# Swaps in a nanobody against a DUF1444 protein

The target is a DUF1444 domain-containing protein from the Telluria group, possibly a single domain of it.

Target sequence: MLKNGKVNSMNDGAAEFVTQEFLARAVAYLKSVDIAGGAAAVSLSEADSPVLRQVGSGLVVAYVVDEPQGLVYVQHRHLAEAGMDAAQLHRSAIANLDKLCSQHMRVEQHGPVFGVFVDGNFEASMFLLQALWQRDLAGLVDEGYMVAVPARDIMAFCDMASEEGVAALKEMVERVHENGDHLISRNTFRIRKPA

Starting nanobody, numbered sequentially along the chain: QVQLVESGGGLVQPGGSLRLSCAASGFSLDSYFLAWFRQAPGKEREGVSWLAPELDVETYVDSVKDRFTISRHNANNTVYLQMNMLKPEDTAIYYCAAVDPNYASPYNLENFYWGQGTQVTVSS

Structure prediction before any mutation:
Amino acid sequence: MLKNGKVNSMNDGAAEFVTQEFLARAVAYLKSVDIAGGAAAVSLSEADSPVLRQVGSGLVVAYVVDEPQGLVYVQHRHLAEAGMDAAQLHRSAIANLDKLCSQHMRVEQHGPVFGVFVDGNFEASMFLLQALWQRDLAGLVDEGYMVAVPARDIMAFCDMASEEGVAALKEMVERVHENGDHLISRNTFRIRKPA
Amino acid sequence: QVQLVESGGGLVQPGGSLRLSCAASGFSLDSYFLAWFRQAPGKEREGVSWLAPELDVETYVDSVKDRFTISRHNANNTVYLQMNMLKPEDTAIYYCAAVDPNYASPYNLENFYWGQGTQVTVSS
């Protein structure tokens, strides 16, 4: 098991290789942006801070590696050690997310709303998969989607033009945030289909 | 040299429409996280609308939802805010903003590129 970037290498080449193998396993993982503790958060060095990418209002991507003890977040020091930039990490992590999800994904319809399911851990993260919106789900909507990711294990959407669907999504989001776990966003997000 | 220049503000009656433009130079907008902010007299600057790169995910504050639309035209490297059904409460200076989504801290507005602002006044 590779511990959270605490490889004590005396050799730049060996440390680079071990960290590159660690980063190759990273999966893109959707999280909320929380401004709570802003002054306290400033105390962390950038090197020890997780690598984040903004993908919406209140939404970021983090990069996680599945270890026996749980998910380990990629930090900026890992990028420096591996000689990798954030864009390279993002592309690799999206590809890994796609591999994890695409063959196991199920879509269920409940009235005007569709839910997307995979494993209870990466449903919300599937928001990040371009092919999902541009190809795999495109037949289910006319001009575009209204999407909600209220919790880690929930990604739901409807046709953006469906008043009933949008109302149902908002209602579901409120219910999840009243009693839910691993909360992400109260917002809804519009994604238009390509012309 | 990165620059953002807003235009299209003005005086409009309640119920009217305006289209704000923000022309970017020195970088390509297609890979940046884009936003419109506004600042009403005596108030803090607040976000209004956001456009994420790649999928063009759109987000809006509730007070402008269904009235405002953010969009991007890559051919002229410009982001727009179409504002319909304007209300006196929409009166503010509107600012275009852009940030590289791969920057280290999404909490730090100092990393945003900002335009100079364009005044929108909604009054009888």

All structures and effects here are a model's predictions, plausible but untested by experiment.

## The nanobody's loops at the target's central strand

Q: The starting nanobody is the first template. What follows from tryptophan in place of its Phe33, glutamate in place of Leu55 and aspartate in place of Asn102? On the target, Phe33 touches Gln54 and Gly56, Leu55 touches Gln130 and Trp133, and Asn102 contacts Ala86 and hydrogen-bonds to Arg53.

A: The candidate is predicted to bind far worse, with no reliable placement. Charge beside the target's Trp133 may be costly, but no swap can be singled out.

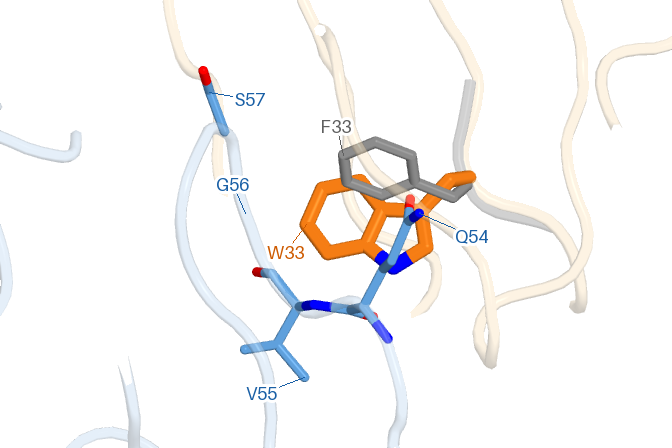
Tryptophan in place of Phe33, overlaid on the template's pose near target Gln54 and Gly56, with the old side chain gray, the new orange and the target blue. Each close-up shows one of several predicted models, with close polar atoms joined by dashes; a bond that most other predictions lack is treated as absent in the text.

Q: What about leucine in place of Ala52, asparagine in place of Glu54 and leucine in place of Asn102? Ala52 rests on target Val55, while Glu54 forms a salt bridge and Asn102 a hydrogen bond with target Arg53.

A: This is predicted to weaken binding greatly, and no convincing complex forms. Crowding at position 52 or the missing charge pair could be responsible.

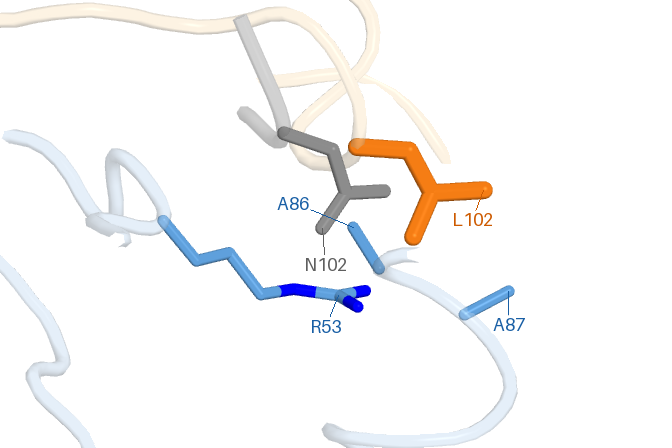
Leucine in place of Asn102, with target Arg53, Ala86 and Ala87.

Q: How does alanine fare in place of Leu55, which lies against target Gln130 and Trp133?

A: It is predicted to bind worse. Alanine only grazes target Gln130 and Ile191, and is probably too short to cover this largely nonpolar patch.

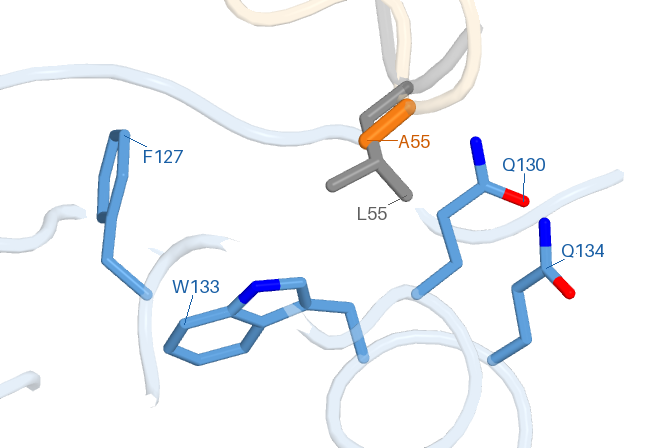
Alanine in place of Leu55, with target Gln130 and Trp133.

Q: And glycine in place of Phe33, whose ring covers target Gln54 and Gly56?

A: The swap is predicted to weaken binding. Glycine makes no lasting contact, although the nanobody's Val99 now reaches target Gln54. The ring likely fills space left open by the target's tiny Gly56.

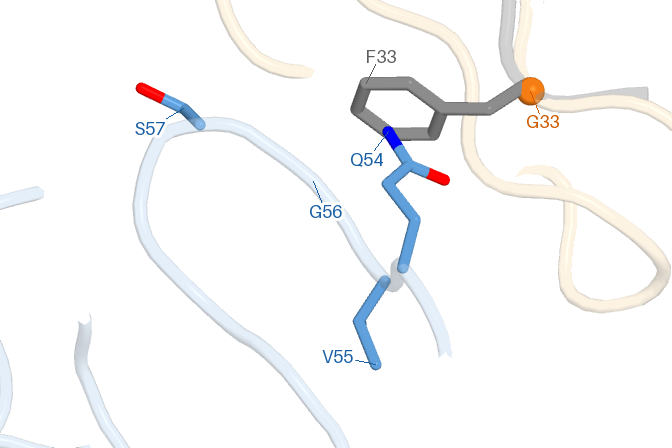
Glycine in place of Phe33, with target Gln54 and Gly56.

## CDR3's edge and the CDR2 contacts

Q: Tyr107 lies against target Val33, Asp34 and Ile35, hydrogen-bonding to the Asp34 backbone. What does isoleucine do in its place?

A: Predicted binding is about the same, and the template stays. Isoleucine keeps the contacts with target Val33 and Ile35, suggesting that nonpolar contact matters more here than the hydrogen bond.

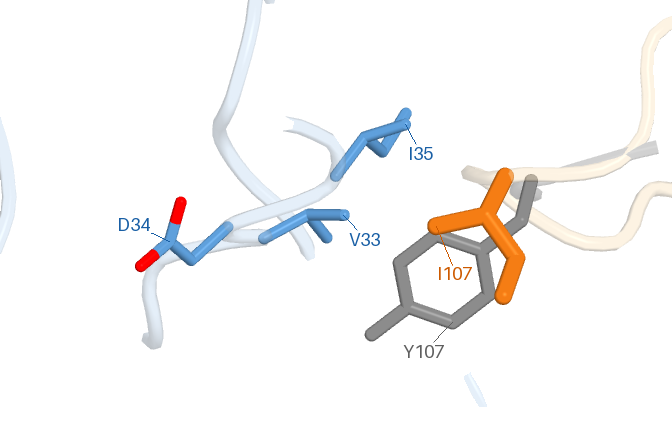
Isoleucine in place of Tyr107, with target Val33, Asp34 and Ile35.

Q: Consider phenylalanine in place of Leu55, asparagine in place of Thr59 and leucine in place of Ala104. On the target, Leu55 meets Gln130 and Trp133, Thr59 meets Ser57 and Phe189, and Ala104 brushes His76. What results?

A: The candidate is predicted to bind worse. Phe55 adds target Leu128 and Ile191, Asn59 hydrogen-bonds to target Ser57 and the Thr188 backbone, and Leu104 reaches target Gln54. However, the nanobody's Pro101 loses its backbone hydrogen bond to that glutamine, so the gains may come at the cost of CDR3's fit.

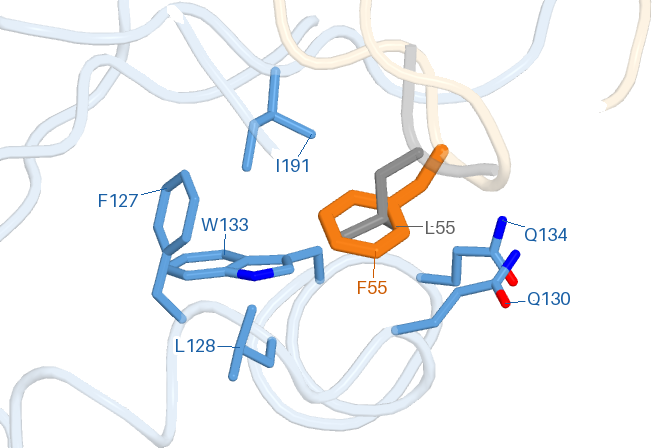
Phenylalanine in place of Leu55, with target Leu128, Gln130, Trp133 and Ile191.

Q: What happens with leucine in place of Glu54, aspartate in place of Val57 and tyrosine in place of Phe112? Glu54 pairs with target Arg53, Val57 nestles among target Phe127, Phe189 and Ile191, and Phe112 has no regular contact.

A: Binding is predicted to weaken sharply, leaving no dependable pose. Burying a charge among nonpolar residues and breaking a salt bridge are both plausible causes.

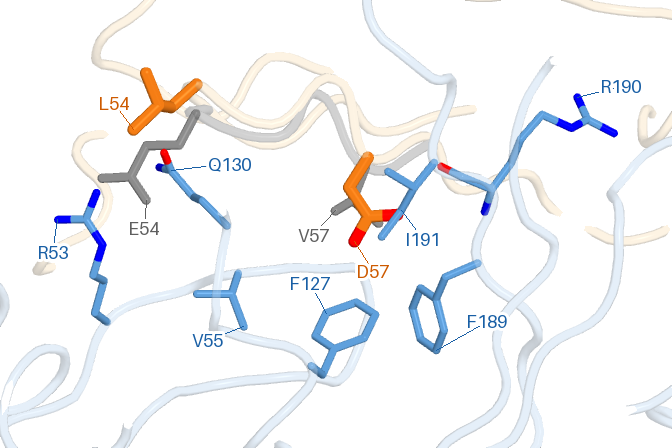
Aspartate in place of Val57 and leucine in place of Glu54, overlaid on the template's pose near target Arg53, Phe127, Phe189 and Ile191.

Q: How about arginine in place of Thr59, which touches target Ser57 and Phe189?

A: This lone swap is predicted to weaken binding severely, and the nanobody has no clear placement. The site probably cannot house such a long, charged side chain.

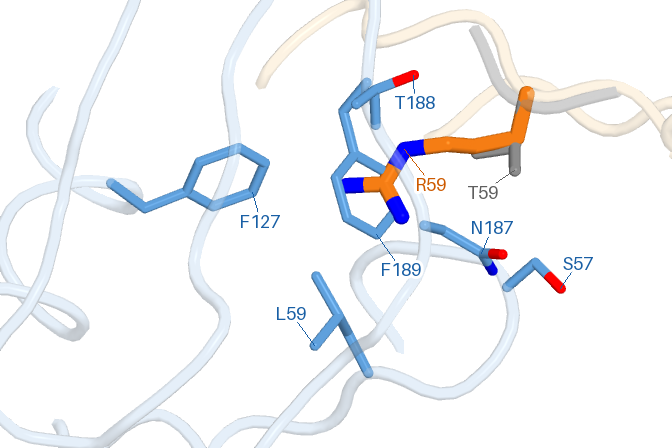
Arginine in place of Thr59, overlaid on the template's pose near target Ser57 and Phe189.

## Contacts with the target's helices and their surroundings

Q: Asn102 hydrogen-bonds to target Arg53 and touches Ala86. What does phenylalanine do in its place?

A: It is predicted to strengthen binding, and this candidate becomes the template. The ring contacts target Val51, Arg53, Tyr63, Ala86, Ala87 and His90, while the nanobody's Glu54 gains a hydrogen bond to that histidine. Filling this recess apparently outweighs asparagine's lost bond.

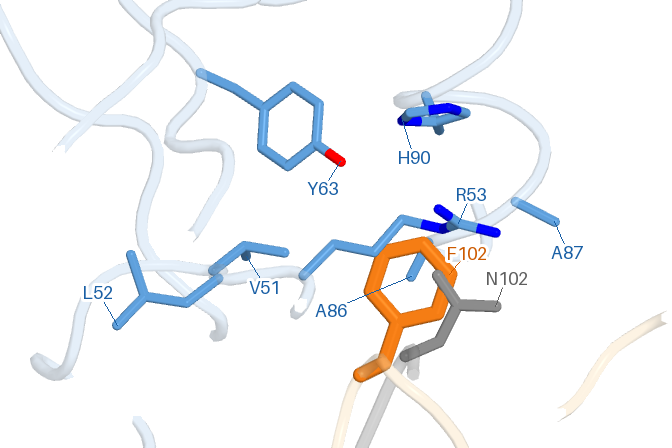
Phenylalanine in place of Asn102, with target Arg53, Tyr63, Ala86, Ala87 and His90.

Q: Leu55 now rests on target Leu128 and Gln130. What comes of isoleucine in its place?

A: The candidate is predicted to bind worse. Isoleucine touches target Phe127, Leu128 and Trp133, but the nanobody's Trp50 and Ala52 lose their contacts with target Ser57 and Val55. Branching nearer the backbone may shift CDR2, so shape seems to matter alongside hydrophobicity.

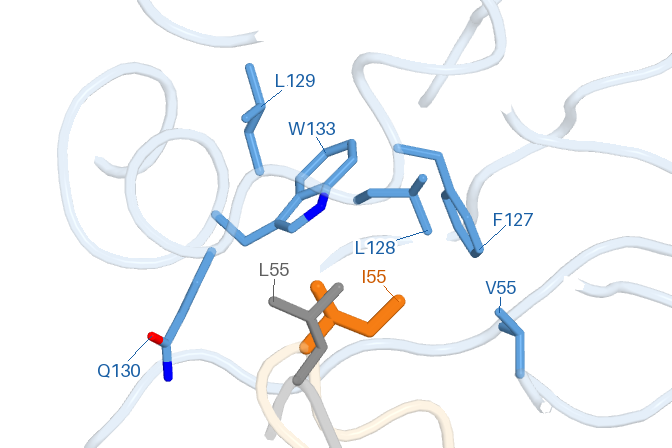
Isoleucine in place of Leu55, with target Phe127, Leu128 and Trp133.

Q: What about glycine in place of Tyr107, still lying against target Val33, Asp34 and Ile35?

A: Binding is predicted to weaken. Glycine gives up these contacts and may loosen the loop. Since isoleucine was tolerated earlier, some nonpolar bulk seems useful here.

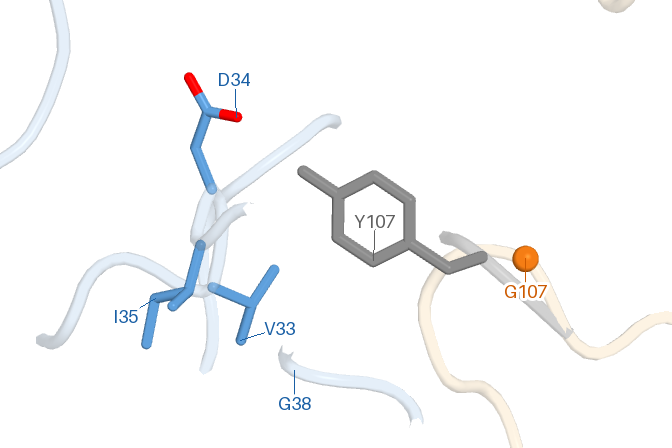
Glycine in place of Tyr107, with target Val33, Asp34 and Ile35.

## The strands bearing the target's arginines

Q: Glu58 forms salt bridges with target Arg190 and Arg192, plus a backbone hydrogen bond with Arg190. How does phenylalanine fare in its place?

A: It is predicted to bind much worse, with no trustworthy pose. A neutral ring cannot balance the arginines' charge, which likely explains the loss.

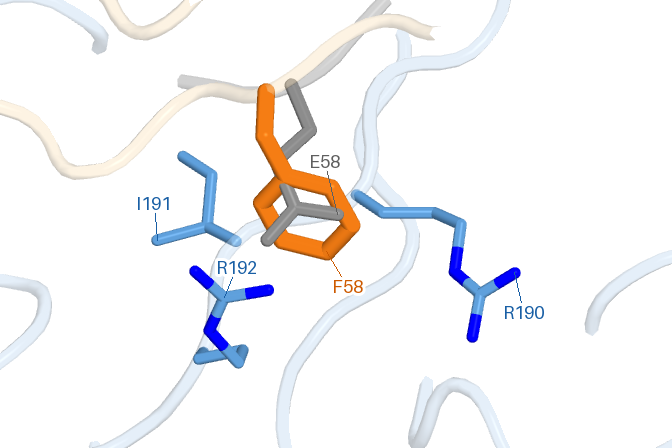
Phenylalanine in place of Glu58, with target Arg190 and Arg192.

Q: Take histidine in place of Trp50, arginine in place of Glu58 and tryptophan in place of Pro106. These positions contact, respectively, target Ser57, the Arg190 and Arg192 pair, and Val33. What follows?

A: The swaps are predicted to weaken binding greatly, and no definite complex emerges. Repulsion between the new arginine and the target's is a likely contributor, though the other swaps may share the blame.

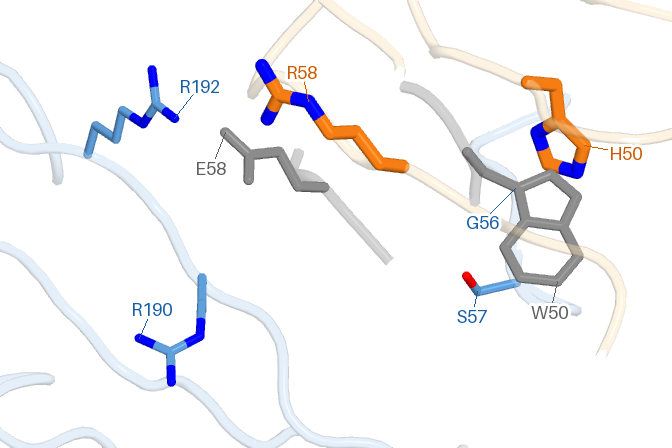
Arginine in place of Glu58 and histidine in place of Trp50, with target Ser57, Arg190 and Arg192.

Q: What results from serine in place of Asp30, glycine in place of Ala52 and valine in place of Ala104? Asp30 makes no lasting contact, Ala52 touches target Val55, and Ala104 now touches target Gln54.

A: The candidate is predicted to bind better and becomes the template, carrying all three swaps forward. Ser30 stays clear of the target, Gly52 only skims target Val55, and Val104 spans target Leu52, Arg53 and Gln54. Valine's wider coverage may help, but its effect is not isolated, and some contacts vanish, including the nanobody's hydrogen bond to target His90.

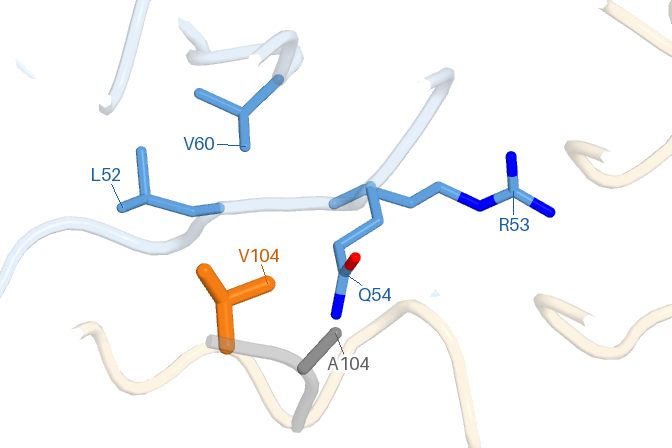
Valine in place of Ala104, with target Leu52, Arg53 and Gln54.

Q: What about threonine in place of Gly52, methionine in place of Asp56 and glutamate in place of Tyr103? The old residues only brush target Val55, Arg190 and Gln54, respectively.

A: The candidate is predicted to bind far worse and finds no settled pose. Such light contacts do not explain this, though tight space at position 52 or altered loop shapes might.

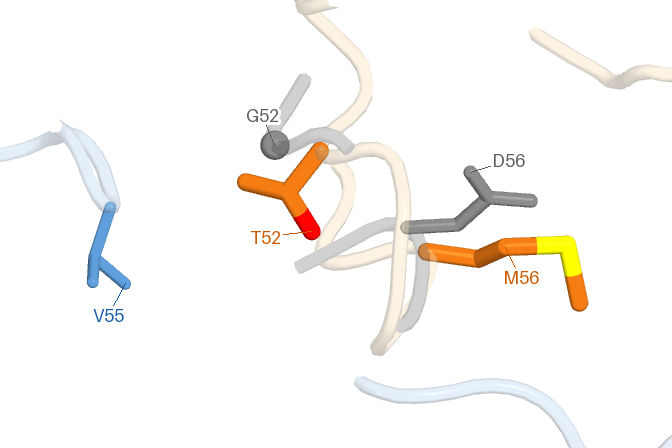
Threonine in place of Gly52 and methionine in place of Asp56, with target Val55.

Q: Consider leucine in place of Pro101, leucine in place of Val104 and serine in place of Tyr107. Pro101 touches target Arg53 and shares a backbone hydrogen bond with Gln54, Val104 covers target Leu52 to Gln54, and Tyr107 no longer has a steady contact. What happens?

A: Binding is predicted to weaken greatly. Leu101 keeps the backbone bond but loses its packing against target Gln54, Leu104 moves to target Glu46 and His76, and Ser107 makes no regular contact. CDR3 may have lost its fit along the strand.

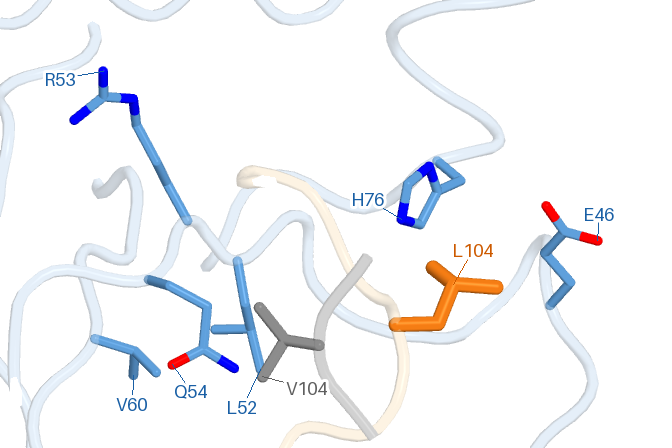
Leucine in place of Val104, with target Glu46, Leu52, Arg53, Gln54 and His76.

Q: How does the template respond to glycine in place of Leu55, tyrosine in place of Phe102 and glutamine in place of Tyr107? Leu55 touches target Leu128 and Gln130, Phe102 touches target Arg53, Ala86 and Ala87, and Tyr107 has no steady partner.

A: The candidate is predicted to bind much worse, without a reliable pose. Stripping position 55 probably hurts, as alanine did, while the effect of tyrosine's hydroxyl cannot be separated out.

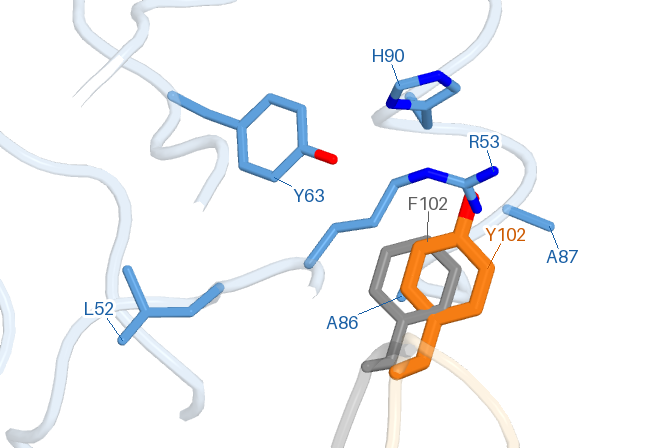
Tyrosine in place of Phe102, with target Arg53, Ala86, Ala87 and His90.

## What the target wants from a binder

The best design carries Ser30, Gly52, Phe102 and Val104, and is predicted to bind better than the start, with a confidently modelled interface.

Final sequence: QVQLVESGGGLVQPGGSLRLSCAASGFSLSSYFLAWFRQAPGKEREGVSWLGPELDVETYVDSVKDRFTISRHNANNTVYLQMNMLKPEDTAIYYCAAVDPFYVSPYNLENFYWGQGTQVTVSS

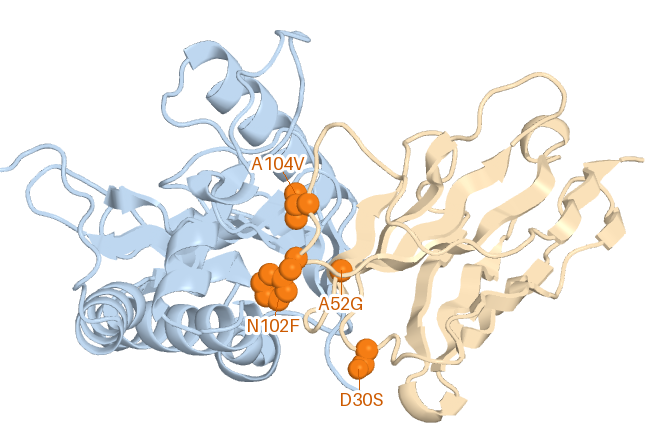
The final complex, with the target pale blue, the nanobody pale orange and side chains that differ from the start as orange spheres.

The predictions favor acidic residues facing the target's arginines: the nanobody's Glu58 against Arg190 and Arg192 and, with less direct evidence, Glu54 against Arg53 and Asp66 against Arg190.

They also favor well-fitted nonpolar side chains. The nanobody's Phe102 fills the recess by target Arg53, Ala86 and Ala87, its Leu55 covers target Leu128 and Gln130, and its Val57 sits among target Phe127, Phe189 and Ile191. Its Phe33, Pro101 and Val104 line the target stretch from Leu52 to Gly56.

On the nanobody, the predictions argue against removing the acid at 58, placing arginine at 59, stripping the ring from 33, and shortening or rebranching Leu55. Bulk at 52 and charge at 55 or 57 also look risky, though these appear only alongside other swaps.